# A helical minibinder against an archease domain-containing protein

The surface covered by this binder ran across a helix, neighbouring strands and several loops of an archease domain-containing protein from Candidatus Glassbacteria. It mixed exposed aromatic rings with acidic and basic side chains.

Target sequence: MKKKKWALFEHTADLGLYIYGRDRRELYEAAAGALMAQITAPEKIRPARERIVELSADSPEALLRDWMAEILYLCNALGWLTAEAGIESLTGNTLKAVLRGEALDSQRHEIGAEIKAVTWHRLKIEKLEPEGILRATVVLDV

Starting binder, 82 residues: SEEEEFKERVNELHDKVEREISRQFIRNFKKRQRSGLSPEEEARVEKLPELRREIDEIYKNYERTKDRDVLREMERIYRELQ

The predicted pose of the binder on its target:
């Protein structure tokens, strides 16, 4: 059975996520999946079109937030849903990624949680011992 | 520290602006499905991507320069959303 790469936690009226990866590339890819899973059913998003995303930030945490915020921005400002996210390069705190997805279609897609922001609140990446895997803590504003 | 407290205020306002952009998009997406949007409402929705790019650029400039004008600049964007 495949292990889930993220889990929800209760945080007041907001939505808390723990996101896991063996390294930062896996962590950031899992973060994209975790976010989209809150927004709509991921299996209903066709990976029909590509978009290139290039981001740079001052820290791994800031890059994670900016990455998730870009995916949310595509959804909440451009009406474009991400089905798949592949990071092509991650050097320091600069990433280049290919997103595959499609325009939001009111007849095929339902919005689940109305996520309004990927917040700076409690944002953290930490290495869990003894396994050595990474866990990100992210709070989403709903 | 005072610098950490200021950064927290910047982050909170950035979150607030992002929240408002998302709220307006979601509200208008639902309204368009139910009844359609007026030309004025369509024009406001069309500005949302521009405002989002602008708020992100303001934040990135603050990261580079630590310019204390960042809060005033973000508040201007928030007022444009009202």
């Amino acid at each position: 059975m495949k292990k889930k790469k993220w889990a929800l936690f209760e945080h007041t009226a907001d939505l808390g996520l723990y996101i896991y990866g063996r390294d930062r590339r896996e962590l950031y890819e899992a973060a994209a999946g975790a976010l989209m899973a809150q927004i709509t059913a991921p299996e209903k998003i066709r990976p029909a079109r590509e978009r290139i995303v290039e981001l740079s930030a001052d820290s791994p945490e800031a890059l994670l937030r900016d990455w998730m915020a870009e995916i949310l921005y595509l959804c909440n400002a451009l009406g474009w849903l991400t089905a798949e996210a592949g990071i092509e390069s991650l050097t320091g705190n600069t990433l280049k990624a290919v997103l595959r997805g499609e325009a939001l279609d009111s007849q095929r897609h339902e919005i689940g949680a109305e996520i309004k922001a990927v917040t700076w609140h409690r944002l953290k990446i930490e290495k869990l011992e003894p396994e050595g895997i990474l866990r990100a803590t992210v709070v989403l504003d709903v | 520290s005072e610098e950490e407290e200021f950064k927290e205020r910047v982050n909170e306002l950035h979150d607030k602006v992002e929240r408002e952009i998302s709220r307006q998009f979601i509200r208008n997406f639902k309204k368009r499905q139910r009844s359609g949007l007026s030309p004025e409402e369509e024009a406001r929705v069309e500005k949302l991507p521009e405002l989002r790019r602008e708020i992100d650029e303001i934040y990135k400039n603050y990261e580079r320069t630590k310019d204390r004008d960042v809060l005033r600049e973000m508040e201007r964007i928030y007022r444009e959303l009202q």

The binder's first helix stretched from target Trp120, past Lys116, to the loop carrying Leu104. Its second helix faced target Tyr73, Trp120 and Asp58. All structures and outcomes here were computed predictions, not measurements. Each variant was made from the best design so far, called the parent.

## 1. K30V/Q33E

Due to K30V/Q33E, the predicted interaction was undermined. On the first helix, binder Lys30 had formed a salt bridge with target Glu114, and binder Gln33 had rested against target Ser106. Valine cannot keep that charge pair, a plausible cost, although the variant could not be placed reliably.

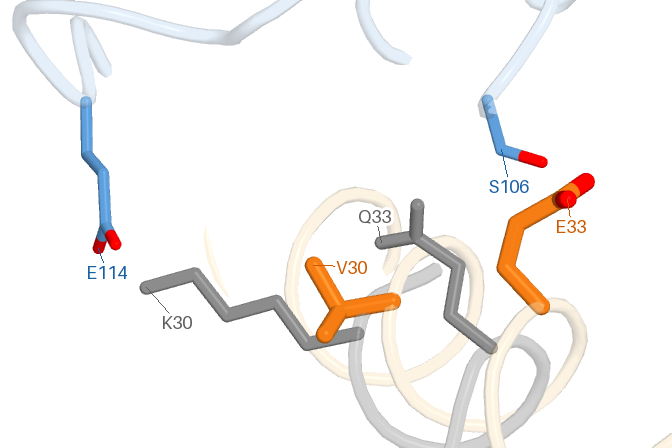
K30V/Q33E overlaid on the parent's pose, with old side chains gray, new ones orange, and target Ser106 and Glu114 blue. Dashes in these pictures mark polar contacts in a single prediction; the text goes by what most predictions agree on, which may be fewer bonds.

## 2. R19K/R53H

When R19K/R53H was applied, modelled contact with the target weakened. Binder Arg19 had lain against target Lys116 and paired with Asp141, while binder Arg53 had no steady partner. The new arrangement was uncertain, but lysine may keep arginine's charge without matching its reach and hydrogen bonding.

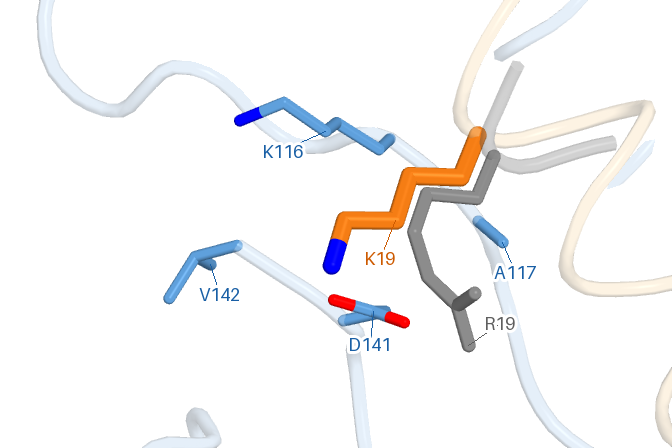
R19K beside target Lys116, Asp141 and Val142.

## 3. S22Y/R52M

With S22Y/R52M, the complex was expected to form less readily. Binder Ser22 had hydrogen-bonded to target Asn76 and the Lys116 backbone. Binder Arg52 had bonded to the backbone of target Ala69 and leaned on Tyr73. No dependable structure emerged, but tyrosine might crowd the serine's site, and methionine cannot donate arginine's hydrogen bond.

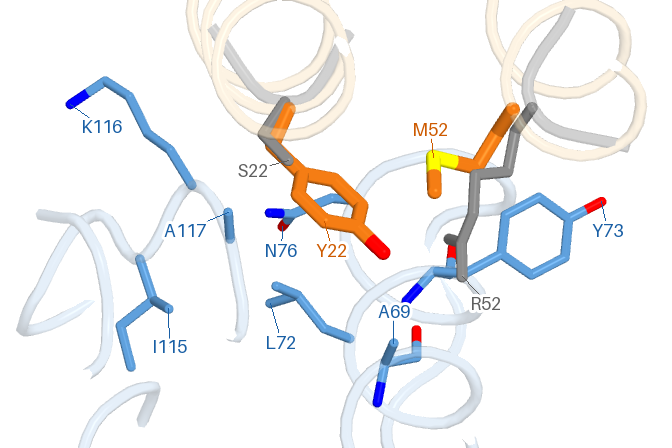
S22Y/R52M overlaid on the parent's pose near target Ala69, Tyr73, Asn76 and Lys116.

## 4. F29Y/R52Q

The swaps F29Y/R52Q undermined the computed interaction. Binder Phe29, which had touched target Leu104 and Ser106, gained a hydroxyl, while position 52 lost length and charge beside the target helix. With the new contacts unresolved, this variant alone could not separate the two effects.

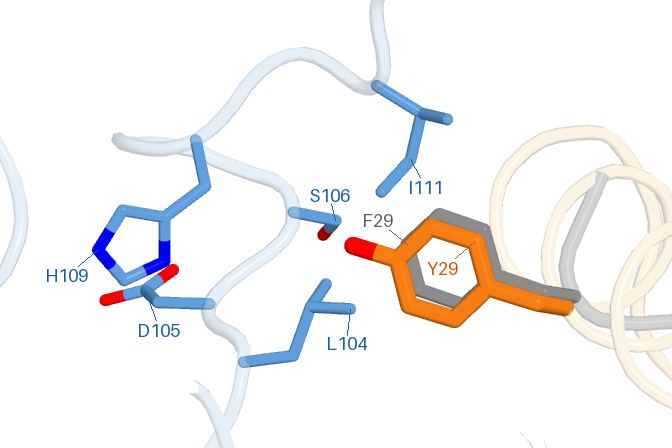
F29Y overlaid on the parent's pose near target Leu104 and Ser106.

## 5. F25D/R52Y

When F25D/R52Y was introduced, predicted binding weakened. Binder Phe25 had covered target Asn76, Ala77 and Gly79. Aspartate is costly to shield from water on such an uncharged patch, and tyrosine at binder position 52 removed a positive charge. Either could have mattered, as the binder's placement was unclear.

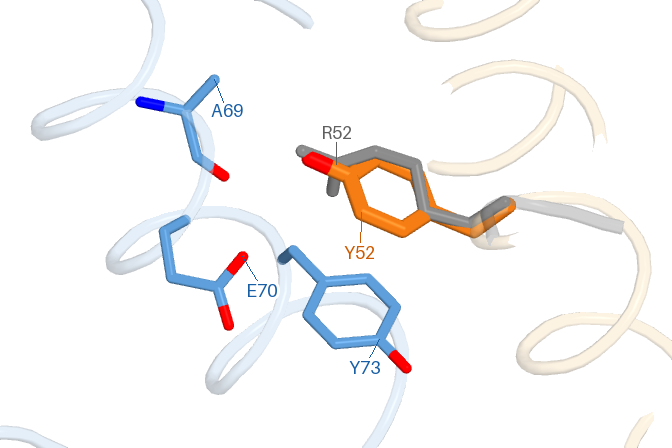
R52Y overlaid on the parent's pose near target Ala69, Glu70 and Tyr73.

## 6. E18N/Y59L

After E18N/Y59L, the complex was predicted to form less readily. Binder Glu18 had made a salt bridge with target Arg65, and binder Tyr59 had lain against target Trp120. The model gave no trustworthy geometry, but asparagine lacks the charge for that bridge, and leucine may reach the ring less well.

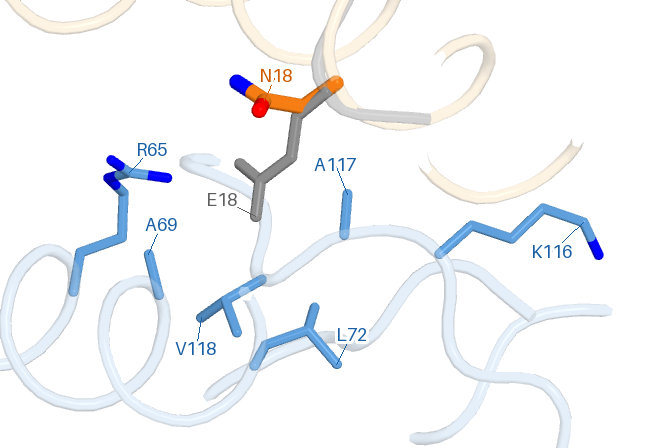
E18N overlaid on the parent's pose near target Arg65 and Ala117.

## 7. E18Q/F25L

Due to E18Q/F25L, the modelled interaction suffered. Glutamine kept the size of binder Glu18 but not its charge attraction to target Arg65, while leucine removed the flat ring beside target Asn76 and Ala77. Even these mild swaps left the pair without a convincing fit.

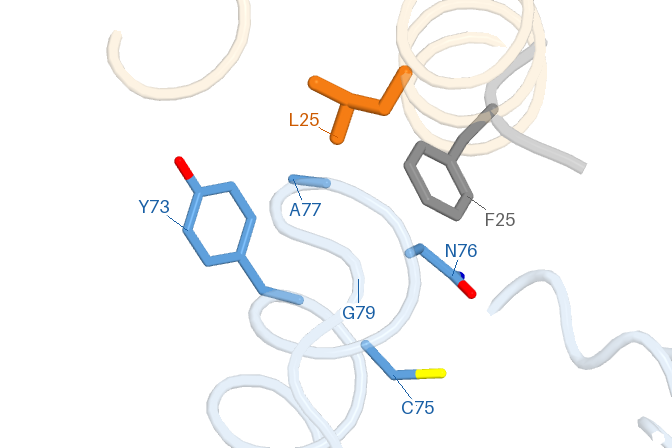
F25L beside target Tyr73, Asn76 and Ala77.

## 8. F29L/Q33K

When F29L/Q33K was applied, contact was expected to weaken. Both original binder residues had met the target loop around Ser106. A smaller hydrophobic group or a new charge might suit that loop less well, though no reliable contacts were available to check.

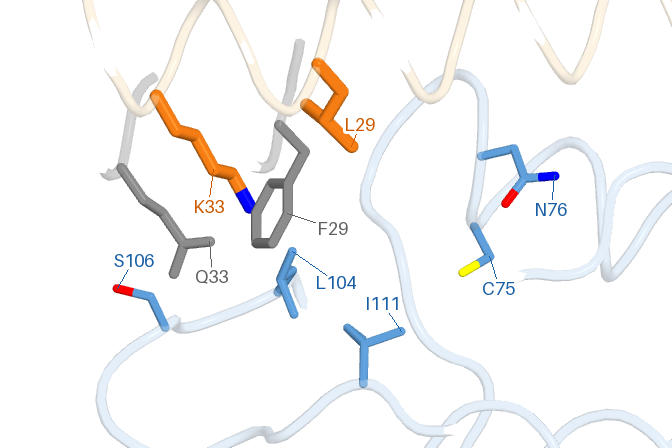
F29L/Q33K beside target Leu104 and Ser106.

## 9. N11F/R52T

With N11F/R52T, the modelled complex formed less readily, so the starting design remained the parent. Binder Asn11 had touched target Trp120, and whether phenylalanine did so was uncertain. Threonine at binder position 52 was probably too short to reach the target Ala69 backbone.

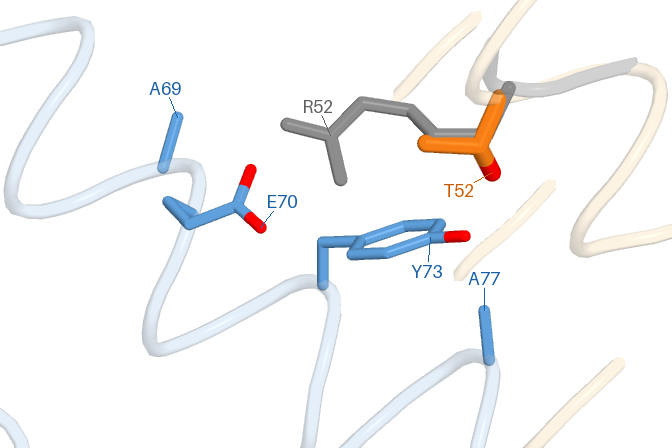
R52T overlaid on the parent's pose near target Ala69, Glu70 and Tyr73.

## 10. F29Y/R52K

Due to F29Y/R52K, the predicted interaction was greatly reinforced, and this variant became the parent. Binder Tyr29 only grazed target Leu104, and binder Lys52 stayed against target Tyr73 without arginine's bond to Ala69. Elsewhere, binder Arg19 gained a hydrogen bond to the target Val142 backbone, and binder Pro49 left target Tyr73.

These contacts hardly explained so large a gain. However, variant 4 differed only in having glutamine at position 52, so lysine was clearly preferred there, perhaps for its positive charge near target Glu70.

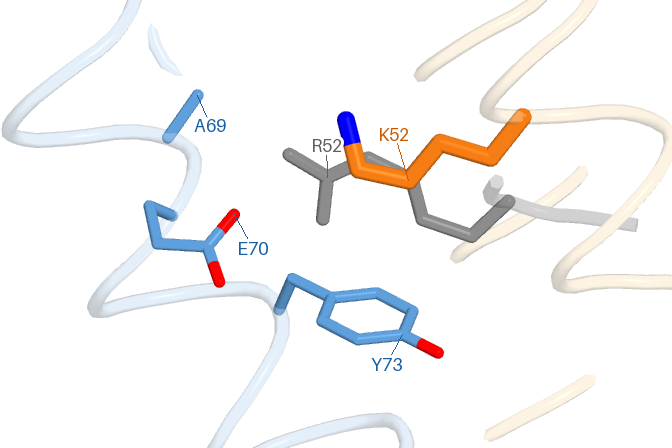
R52K beside target Ala69, Glu70 and Tyr73.

## 11. R19K/Y29F

When R19K/Y29F was applied, predicted binding weakened sharply. Binder Arg19 had engaged both target Asp141 and the Val142 backbone, which lysine's single amino group might struggle to do. The variant had no settled placement, and losing the hydroxyl of binder Tyr29 could also have contributed.

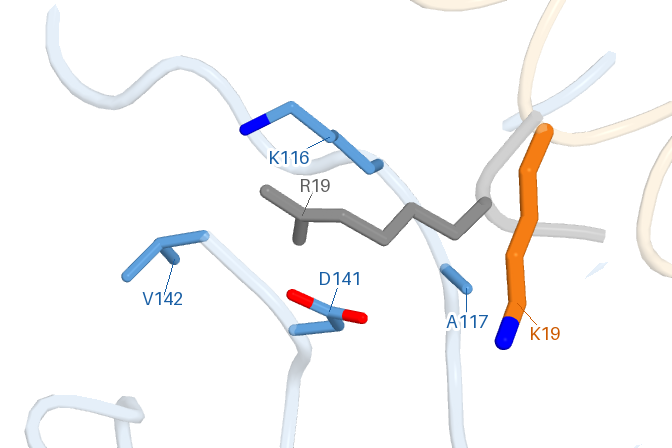
R19K near target Lys116, Ala117, Asp141 and Val142.

## 12. F25Y/Y29F

After F25Y/Y29F, the complex was expected to form less readily. Binder Tyr25 kept phenylalanine's contacts with target Tyr73, Asn76 and Ala77. The ring at binder position 29 shifted from target Leu104 to Gly79, and binder Lys52 lost contact with target Tyr73. That loss may have mattered, but it could not be assigned to either swap.

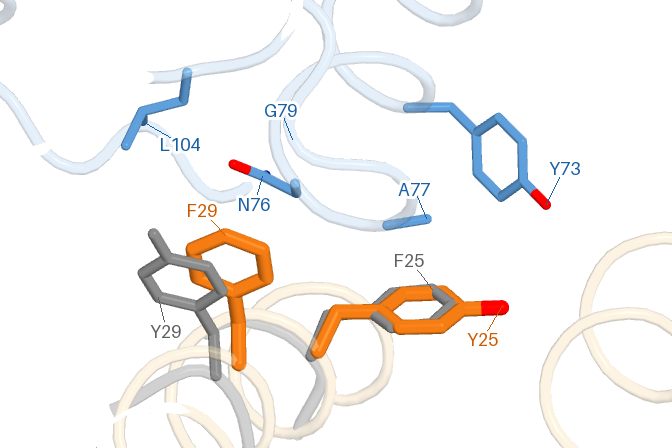
F25Y/Y29F beside target Tyr73, Asn76, Ala77, Gly79 and Leu104.

## 13. I26K/E63P

The swaps I26K/E63P severely undermined the computed interaction. Binder Ile26 had nestled against target Asn76 and Glu114, and binder Glu63 against target Asp58. The new geometry was unreliable, but lysine might be repelled by target Lys116, and proline could distort the binder's second helix.

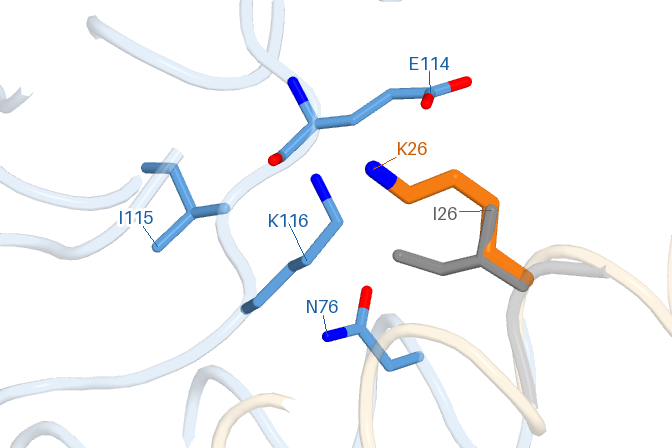
I26K overlaid on the parent's pose near target Asn76, Glu114 and Lys116.

## 14. F25I/E63H

When F25I/E63H was introduced, modelled binding weakened greatly. Binder Ile25 still met target Tyr73, Asn76 and Ala77, and binder His63 touched target Asp58 without glutamate's like charge. Binder Tyr29 and Pro49 even gained contacts, with target Gly79 and Tyr73 respectively, but binder Arg19 lost its bond to target Val142. Branched isoleucine may have fitted less snugly than a flat ring despite having the same neighbours.

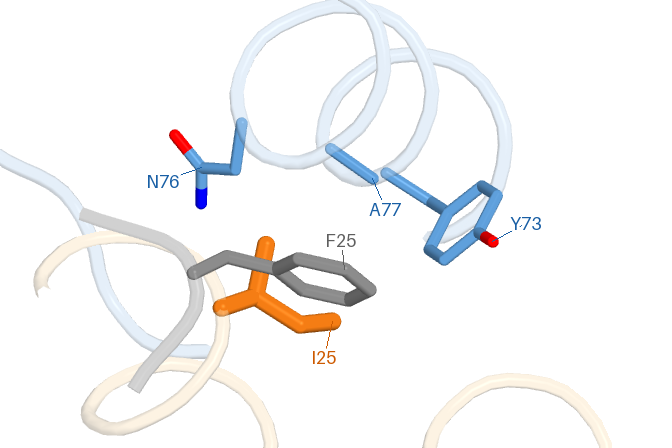
F25I beside target Tyr73, Asn76 and Ala77.

## 15. S22Y/E63R

With S22Y/E63R, the complex was predicted to form far less readily. Binder Ser22 had sat close enough to hydrogen-bond to the target Lys116 backbone. Arginine at binder position 63 might have complemented target Asp58, but no credible arrangement emerged. As in variant 3, crowding by tyrosine was a plausible cause.

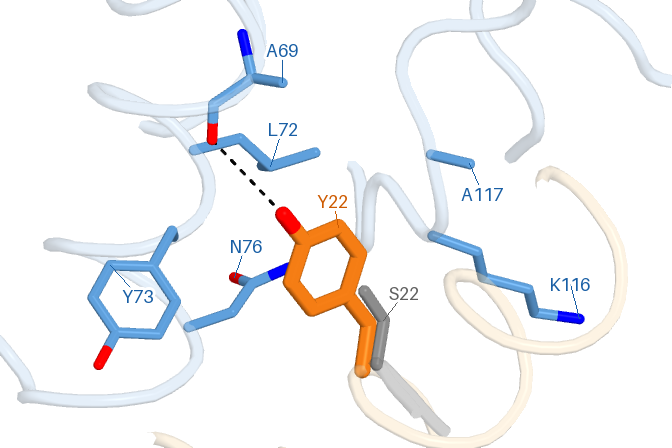
S22Y among target Leu72, Tyr73, Asn76 and Lys116.

## 16. N11Q/Y59W

Due to N11Q/Y59W, the predicted interaction was badly undermined. Binder Asn11 and Tyr59 had both touched target Trp120, one from each helix. Enlarging them together may have overfilled the space around that ring, though their new positions could not be established.

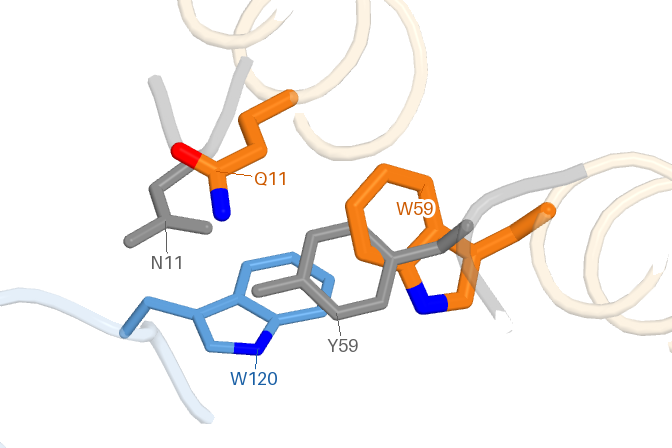
N11Q/Y59W around target Trp120.

## 17. R23F/E63H

When R23F/E63H was applied, predicted binding persisted about unchanged, and the parent was kept. Binder Phe23 lay against target Lys116 as arginine had, while binder His63 only brushed target Asp58. Tolerance of histidine here suggested that F25I had been the costlier swap in variant 14, although R23F could have masked a penalty.

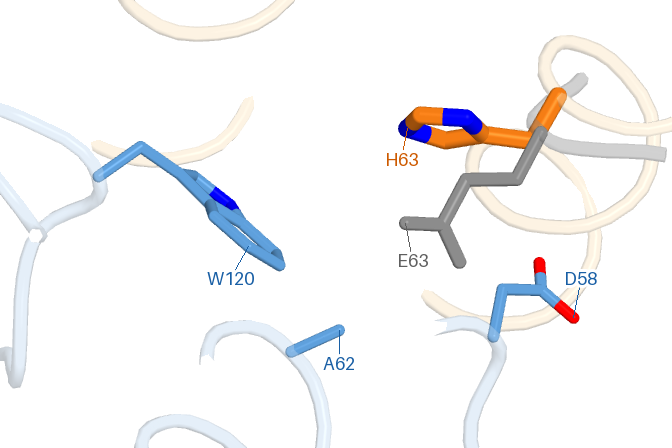
E63H near target Asp58, Ala62 and Trp120.

## 18. K52R/Y59R

After K52R/Y59R, the complex was expected to form more readily, and both swaps were kept. Binder Arg52 retained lysine's contact with target Tyr73, recovered the Ala69 backbone bond and added a salt bridge with Glu70. Binder Arg59 replaced tyrosine against target Trp120, possibly gaining a cation–π attraction.

Binder Glu18 and Tyr29 also settled against target Ala117 and Gly79 respectively, while binder Arg23 left target Lys116 and binder Glu63 left the like-charged target Asp58. Neither swap could be credited alone.

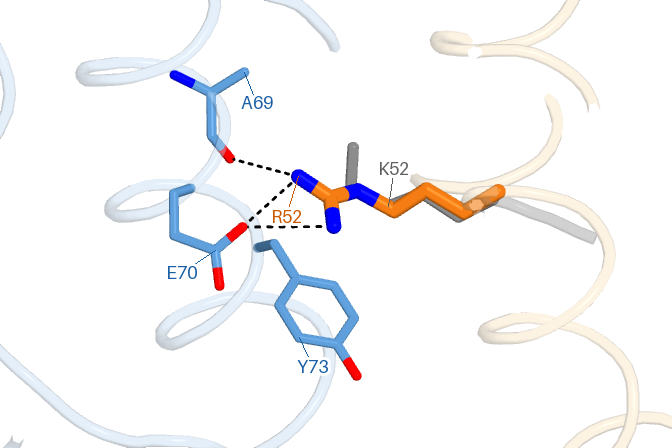
K52R beside target Ala69, Glu70 and Tyr73.

## What the predictions favored

Variant 18 was the best design overall, with a confidently modelled interface and far better predicted binding than the start. Because position 52 had returned to arginine, its net change was just F29Y/Y59R.

Final binder: SEEEEFKERVNELHDKVEREISRQFIRNYKKRQRSGLSPEEEARVEKLPELRREIDEIRKNYERTKDRDVLREMERIYRELQ

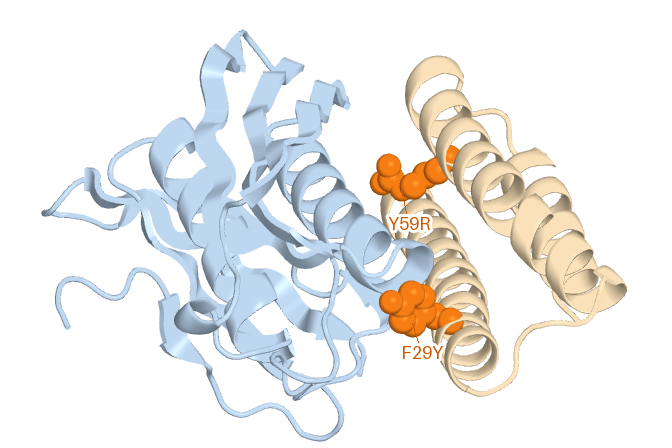
The final complex, with the target pale blue, the binder pale orange and the F29Y/Y59R side chains as orange spheres.

Along the binder's first helix, the predictions favored an acidic Glu18 opposite target Arg65, Arg19 reaching target Asp141 and Val142, and Lys30 opposite target Glu114. Between them, they favored a small Ser22 against the target Lys116 backbone, and hydrophobic Phe25 and Ile26 beside target Asn76. The best design carried tyrosine at position 29, against target Gly79.

On the second helix, they favored a long, positive side chain at position 52, beside target Glu70 and Tyr73. Binder Arg59 joined Asn11, His14 and Asp15 around target Trp120, and binder Lys60 reached target Asp66 and the Ser56 backbone. Binder positions 23 and 63 appeared more forgiving.

Since swaps always came in pairs, the warnings were inferences. The predictions argued against neutralizing binder positions 18, 30 or 52, shortening Arg19 to lysine, putting bulk at 22, replacing Phe25, adding charge at 26, enlarging both 11 and 59, or placing proline in the second helix.